# Side-chain swaps in a nanobody against MliC

The target is MliC, a membrane-bound inhibitor of c-type lysozyme, from Rhodobacterales. The site is a face of β-strands and their adjoining loops.

Target sequence: MKKIALLLAFLPAAAFAEERVFECDAPDAEHPEMAAKLVKYDGQQKGHITIGDIDKDVDVFPGLDTLTYLYIGDGYTLHYNVHPEKGTFDYSASGSKSGWGKGACREITGQ

Starting nanobody: EVQLVESGGGLVQPGGSLTLSCAASGFTFSNYLMAWYRQAPGKKRELVAGINIDGYILYADSVKGRFTISRDNAKNSVYLQMNSLRAEDTAVYYCAAFAQDREDYSRPYGYWGQGTLVTVSS

Predicted complex (target, then binder):
Amino acid sequence: MKKIALLLAFLPAAAFAEERVFECDAPDAEHPEMAAKLVKYDGQQKGHITIGDIDKDVDVFPGLDTLTYLYIGDGYTLHYNVHPEKGTFDYSASGSKSGWGKGACREITGQ
Amino acid sequence: EVQLVESGGGLVQPGGSLTLSCAASGFTFSNYLMAWYRQAPGKKRELVAGINIDGYILYADSVKGRFTISRDNAKNSVYLQMNSLRAEDTAVYYCAAFAQDREDYSRPYGYWGQGTLVTVSS
């Protein structure tokens, strides 16, 4: 008995989501936890943040030379603005955590 | 010095409509991403809609097609038109403003209003 399931003709086309990946340096030596890996999913207003212990999908607001990542934590907010053409970022935290800074932020190209 | 003042909340039946307004003062409104968030009892605050300084708009999936955000930079105001309201839209709605490129770190990066209550109940 051979059951060769030819399911390929009925599978939906695979969705291809390219990503933009940014690695942002810690803004100073006293705040190493503020270093970030920030991902923007192509064709979506969504991305992913890895910042210290935070590892979450988030909404991303695009702009002309800006990607804005907003994370709402427990009692605080955290905001990263990435400026891809400048190769920089700034961040702010408010609420039960507070602080701000800016630094270098590199787009990581696959090739 | 900075104020974000929401208005337009109230009691409405399912399927009804409300328009929320947020009047801003004390900062350069056109340089800020404006957003509406909401918080229902026992839930965490969540994004509803945002509009950035370039006019790009983002909606939460749960409100797409029912809600419309807009801004009027001449009036320092952001609006949320809410149509086809459902019981699950019941929440306190907050106006928020976030700087998109900070050059003045002597000011808070973001501001929040006090909230306006929307109740959707038959």

In this document, all structures and effects on binding are computed, not measured. Numbering runs sequentially along each chain and follows no antibody scheme. Every swap is in the nanobody, and each mutant is built on and compared with the best design so far, initially the starting sequence.

## Leu33Met and Leu58His

What happens when leucines in CDR1 and CDR2 become methionine and histidine?

Prediction: The pair is predicted to be severely damaging. Leu33 rests against target Phe61 and Thr68, and Leu58 against target Gln45, Asp59 and Phe61. The mutant cannot be placed reliably. Disturbing the nonpolar cover around Phe61 may be the cause, but neither swap can be blamed alone.

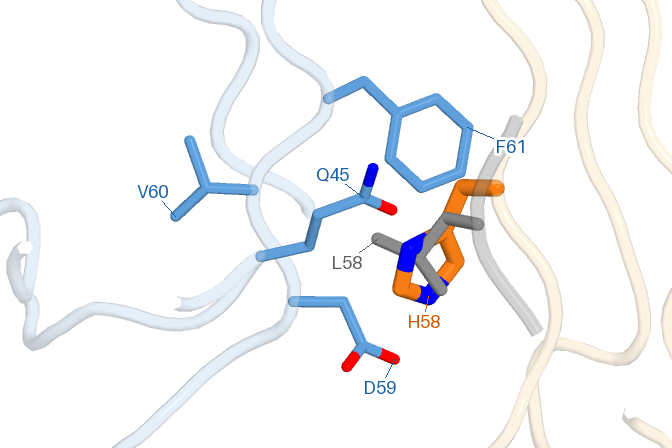
Leu58His, with the old side chain gray, the new one orange, and target Gln45, Asp59 and Phe61 blue. Throughout, dashed lines are the polar contacts of just the one model drawn; the text counts only contacts that most of the models share.

## Ala99Leu and Gly110Gln

How do larger residues fare at these CDR3 positions?

Prediction: The mutant is more likely to bind, by the model, and both swaps are kept. The backbone of binder residue 99, already hydrogen-bonded to target Asn81, now bonds to His79 too. Gly110 has no steady contact, whereas Gln110 hydrogen-bonds to target Thr77 and Ser92. An amide suits those hydroxyl groups, though either swap could supply the gain.

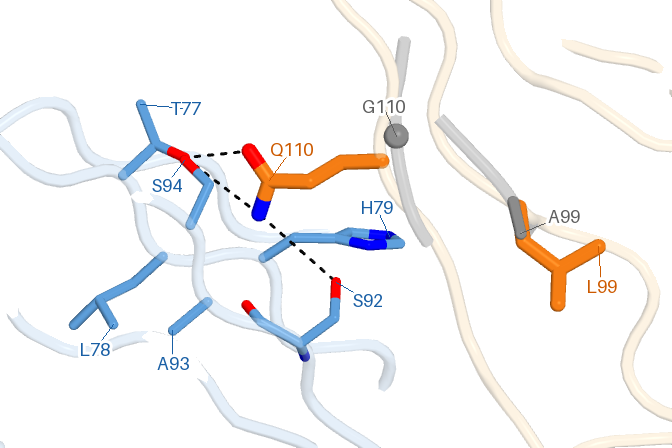
Gly110Gln and Ala99Leu with target Thr77, His79, Ser92 and Ser94.

## Leu58Lys

What does a positive charge do near target Asp59?

Prediction: The predicted effect is negative. Lys58 retains leucine's contacts, adding a salt bridge to target Asp59 and a hydrogen bond to the backbone of target Gln45. However, it also approaches target Lys46. Repulsion, along with the cost of stripping water from a charge, may outweigh the new bonds.

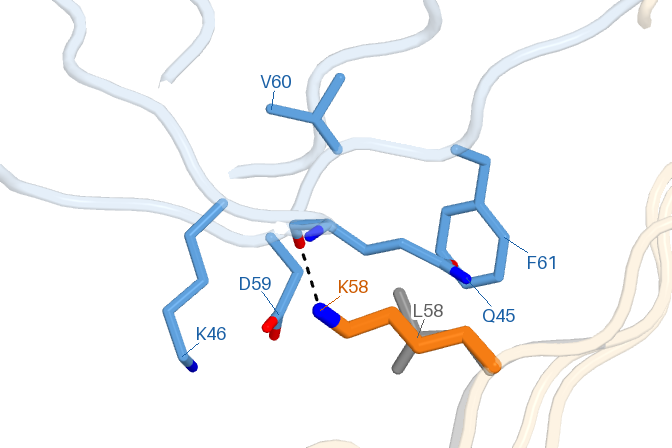
Leu58Lys with target Gln45, Lys46, Asp59 and Phe61.

## Tyr56Trp

Does a larger aromatic ring suit this part of CDR2?

Prediction: By the model, this mutant is less likely to bind. Tyr56 lies against Pro62 and Gly63 of a target loop, while Trp56 keeps only the proline contact. The bulkier ring probably follows the loop's contour less closely.

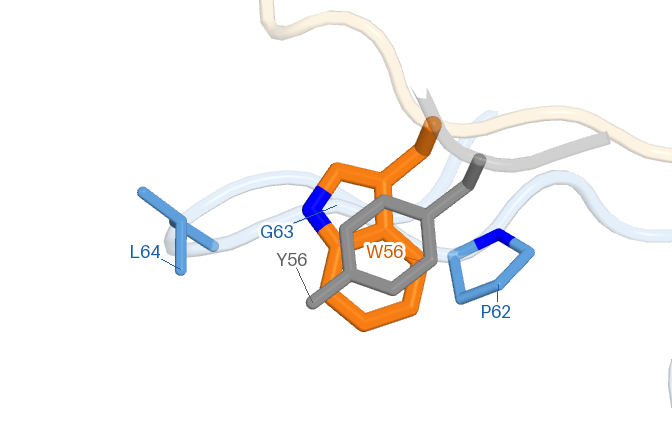
Tyr56Trp beside target Pro62, Gly63 and Leu64.

## Leu33Tyr and Asn52Ser

What follows from a ring in CDR1 and a shorter polar residue in CDR2?

Prediction: The predicted effect is strongly negative. Before the swaps, Leu33 touches target Phe61 and Thr68, and Asn52 hydrogen-bonds to the backbone of target Pro62. Afterward, no trustworthy arrangement emerges. Tyrosine might crowd the interface, or serine might fall short of its partner, but these effects cannot be separated.

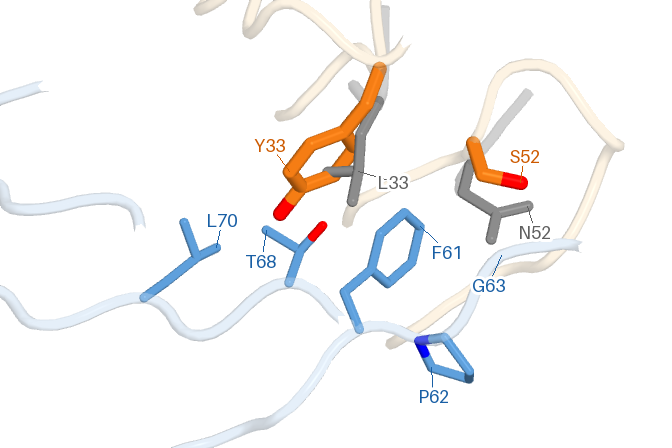
Leu33Tyr and Asn52Ser with target Phe61, Pro62 and Thr68.

## Leu58Arg

How does arginine, with its broadly spread charge, compare with leucine?

Prediction: The swap is predicted to be damaging. Arg58 preserves leucine's contacts with target Gln45, Asp59 and Phe61 and forms a salt bridge to Asp59. Like lysine, it also sits near target Lys46, suggesting that this patch of mixed charge prefers a neutral side chain.

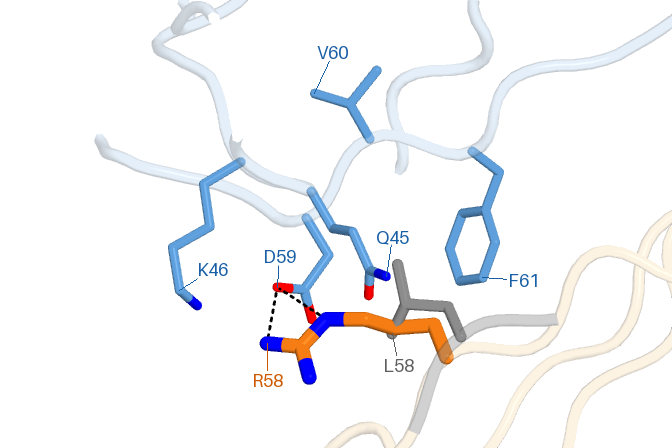
Leu58Arg with target Gln45, Lys46, Asp59 and Phe61.

## Arg102Pro

What happens when proline replaces a flexible, charged CDR3 residue?

Prediction: The swap is predicted to be highly advantageous and is carried forward. Arg102 places its charge near target Lys86. Pro102 removes that pairing and rests against target Asp90, while binder Gln100 gains contact with target Thr66. Relief of repulsion and a stiffer loop may both contribute.

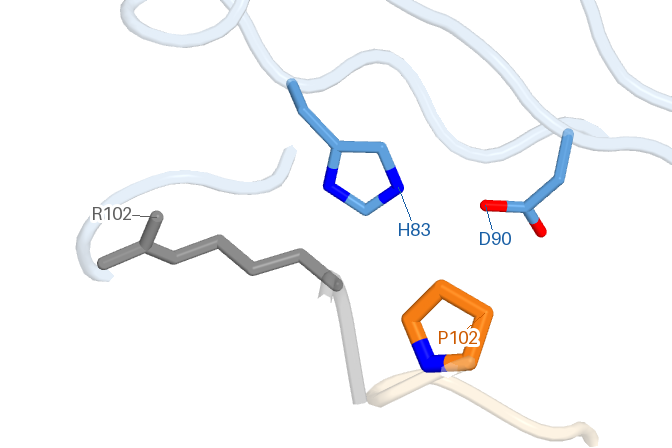
Arg102Pro near target His83 and Asp90, with the old binder overlaid on the new pose.

## Leu58Lys and Gln110Asn

How does lysine in CDR2 fare alongside a shorter amide in CDR3?

Prediction: The mutant is far less likely to bind, by the model. Lys58 again pairs with target Asp59 near target Lys46. Gln110 hydrogen-bonds to target Ser92 and Ser94, while Asn110 bonds to Ser94 and the Ser92 backbone and touches target Thr77. Lysine's earlier result makes it a suspect, but asparagine's share is unknown.

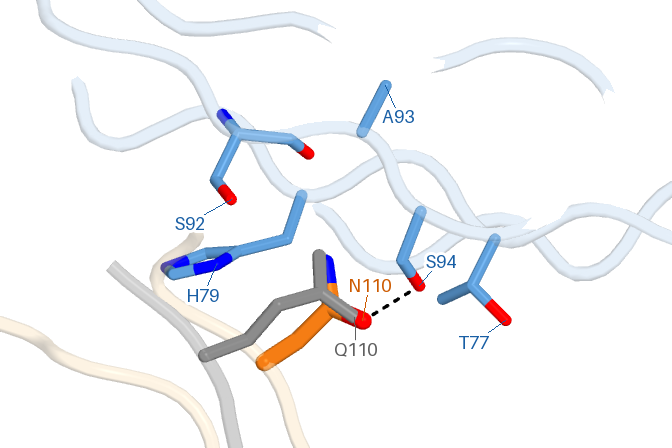
Gln110Asn with target Thr77, Ser92 and Ser94.

## Leu33Val and Gln100Ala

What comes of trimming side chains in both CDR1 and CDR3?

Prediction: Together, the swaps are predicted to be very damaging. Leu33 reaches target Phe61 and Thr68, and Gln100 reaches target Thr66, but the mutant has no dependable modelled position. Shorter side chains could leave gaps at either spot.

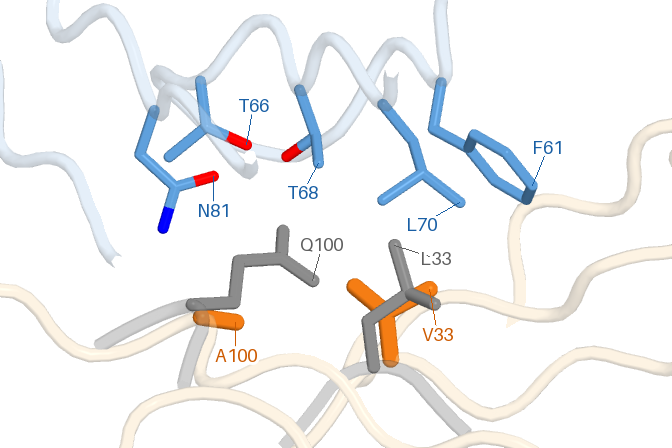
Gln100Ala and Leu33Val with target Phe61, Thr66 and Thr68.

## Asp54Met

Does a nonpolar side chain suit the position beside target Leu64?

Prediction: The predicted effect is large and negative. Asp54 fits against target Gly63 and Leu64 and hydrogen-bonds to the Leu64 backbone. Met54 only grazes them, and binder Gln100 loses contact with target Thr66. Despite its leucine, this loop seems to call for a short, polar partner for its backbone.

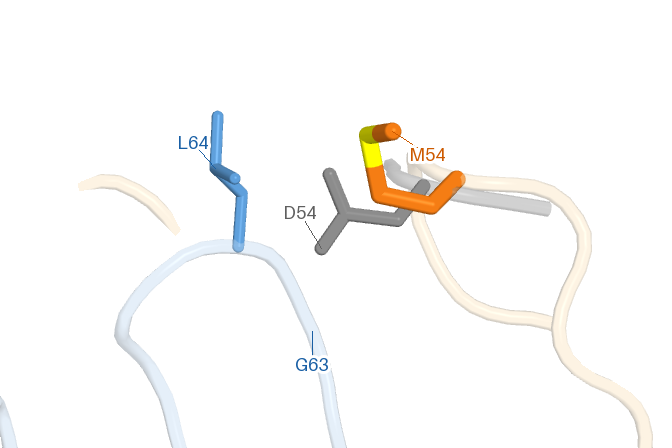
Asp54Met beside target Gly63 and Leu64.

## Phe98Tyr

What does adding a hydroxyl to this CDR3 ring do?

Prediction: Binding becomes less likely, by the model. Either ring sits against target Leu70 and His79, although the mutant loses the contact between binder Pro102 and target Asp90. The local contacts do not explain the result; burying an unpaired hydroxyl is one possible cost.

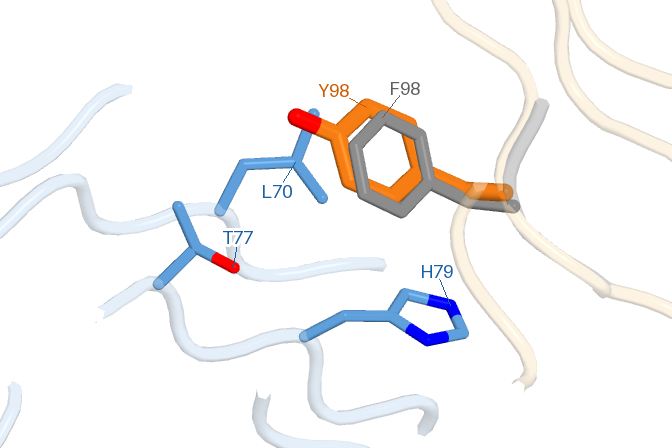
Phe98Tyr with target Leu70, Thr77 and His79.

## Tyr109Leu

How does leucine compare with a ring late in CDR3?

Prediction: The predicted effect is positive, and Leu109 joins the best design so far. Tyr109 merely brushes target His79 and Ser92, whereas leucine settles against target Asp90, Ser92 and Trp100. Binder Gln100 and Tyr105 gain hydrogen bonds to target Thr66 and Asp90, respectively, while binder Pro102 loosens from Asp90. The smaller residue may let CDR3 seat better.

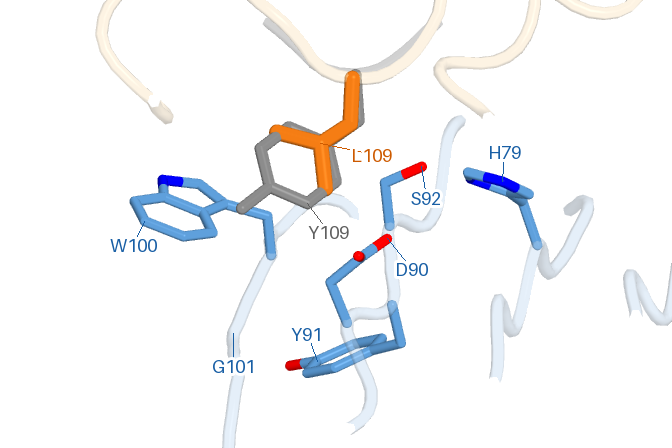
Tyr109Leu with target His79, Asp90, Ser92 and Trp100.

## Leu109Ile

What if that leucine becomes its isomer?

Prediction: Isoleucine is predicted to be strongly damaging. It gives up leucine's fit against target Asp90, Ser92 and Trp100, only skimming His79 and Ser92. Binder Pro102 regains its Asp90 contact, but the new hydrogen bonds from binder Gln100 and Tyr105 disappear. Branching nearer the backbone probably gives the wrong shape, despite similar hydrophobicity.

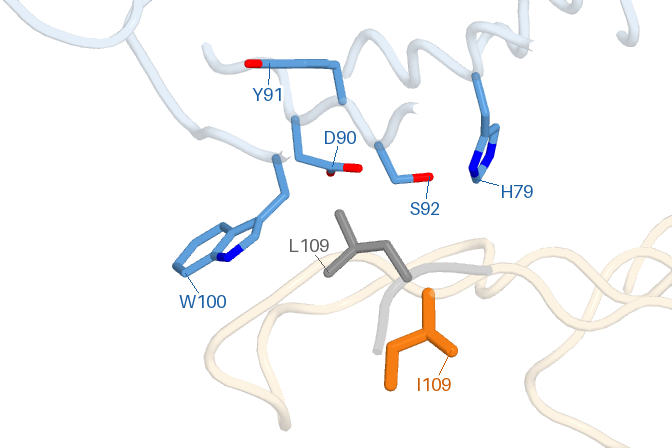
Leu109Ile with target His79, Asp90, Ser92 and Trp100.

## Pro102Ala

How does alanine compare with proline in CDR3?

Prediction: By the model, the mutant is much less likely to bind. Pro102 now has only glancing contact with target His83 and Asp90, and Ala102 has no steady partner, so contacts explain little. Since alanine also avoids arginine's charge, proline's value probably includes restraining the backbone.

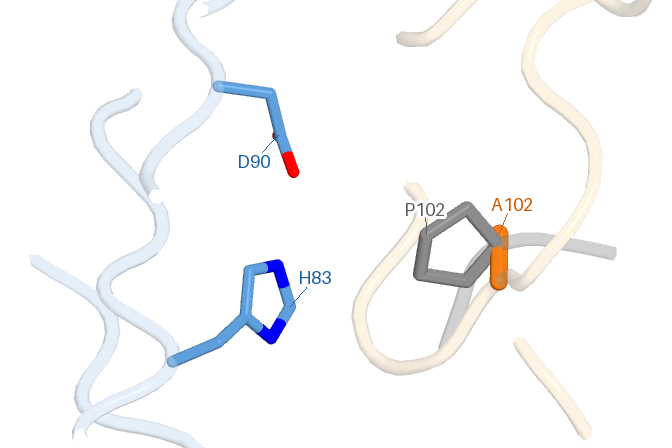
Pro102Ala near target His83 and Asp90.

## Leu33Gln

What does an amide do beside target Thr68?

Prediction: The predicted effect is sharply negative. Gln33 still touches target Phe61 but trades leucine's packing against Thr68 for a hydrogen bond. Binder Asp101 gains a salt bridge to target Lys86, yet binder Asp54, Leu99 and Leu109 lose contacts with target Gly63, His79 and Asp90, respectively. A polar group here may shift the wider interface.

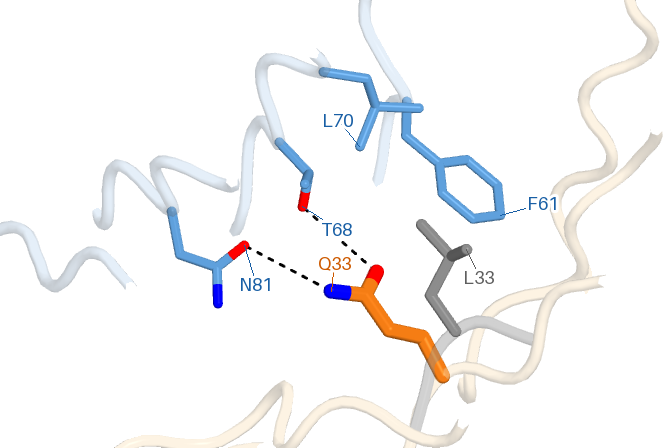
Leu33Gln with target Phe61, Thr68 and Leu70.

## Asn52Tyr and Gln100Lys

What happens when these amides give way to a ring and a charge?

Prediction: The combination is predicted to be highly damaging. Asn52 hydrogen-bonds to the backbone of target Pro62, while Gln100 bonds to target Thr66 and, through its own backbone, to target Asn81. The mutant's placement is too uncertain to show what survives, and either swap could be responsible.

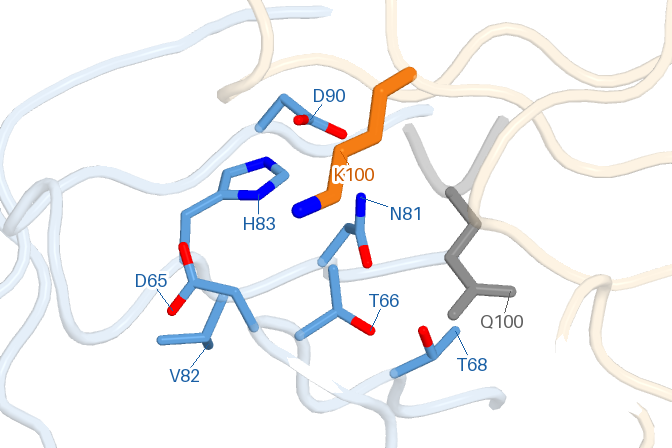
Gln100Lys near target Thr66, Thr68 and Asn81, with the mutant overlaid on the earlier design's pose.

## Gly50Ala

What does an added methyl group do near target Phe61?

Prediction: The mutant is less likely to bind, by the model. Ala50 presses against Phe61, which glycine scarcely reaches, but binder Tyr56 and Leu58 lose contact with target Gly63 and Gln45, respectively. The methyl may wedge CDR2 away from the surface.

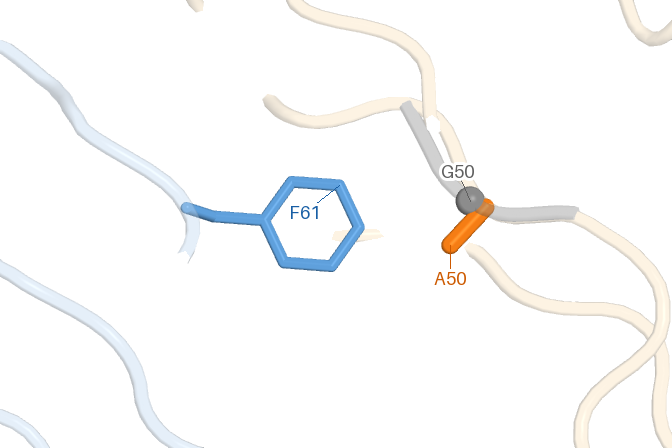
Gly50Ala beside target Phe61.

## The resulting nanobody

The best design overall carries Ala99Leu, Arg102Pro, Tyr109Leu and Gly110Gln, all in CDR3. By the model, it is far more likely to bind than the starting nanobody, and its interface is predicted with confidence.

Final sequence: EVQLVESGGGLVQPGGSLTLSCAASGFTFSNYLMAWYRQAPGKKRELVAGINIDGYILYADSVKGRFTISRDNAKNSVYLQMNSLRAEDTAVYYCAAFLQDPEDYSRPLQYWGQGTLVTVSS

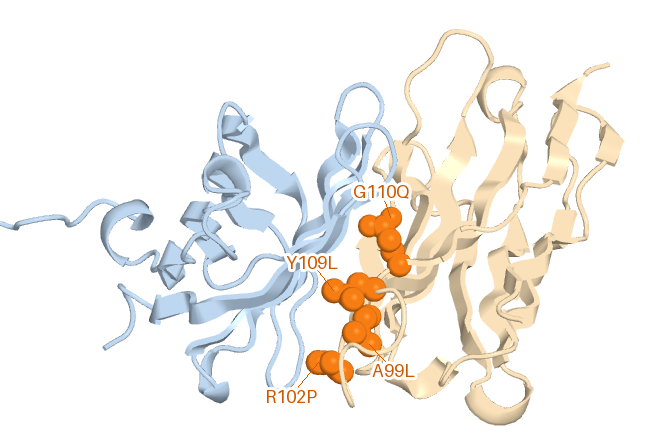
The whole final complex, with the target pale blue, the binder pale orange and the swapped side chains as orange spheres.

## What MliC wants from a binder

Around target Phe61, the predictions favor leucines at binder positions 33 and 58, with glycine at 50. Along the target loop from Pro62 to Leu64, they favor binder Tyr56 for packing and the short, polar Asp54 for bonding to the backbone. Binder Asn52 plays a similar role, though it is never swapped alone.

Across the strands, the favored design sets binder Phe98 against target Leu70 and His79, and binder Leu109 and Tyr105 against target Asp90 and Trp100. Binder Pro102 probably holds CDR3 in shape. Hydrogen bonds come from Gln100, Gln110 and the Leu99 backbone of the binder, while framework Tyr37 and Trp112 cover target Ile72 and Thr77.

The predictions argue against positive charge at binder positions 58 and 102, extra bulk at 50, 56 and 98, glutamine at 33, methionine at 54, alanine at 102 and isoleucine at 109. They favor a close overall fit above any single added salt bridge or hydrogen bond.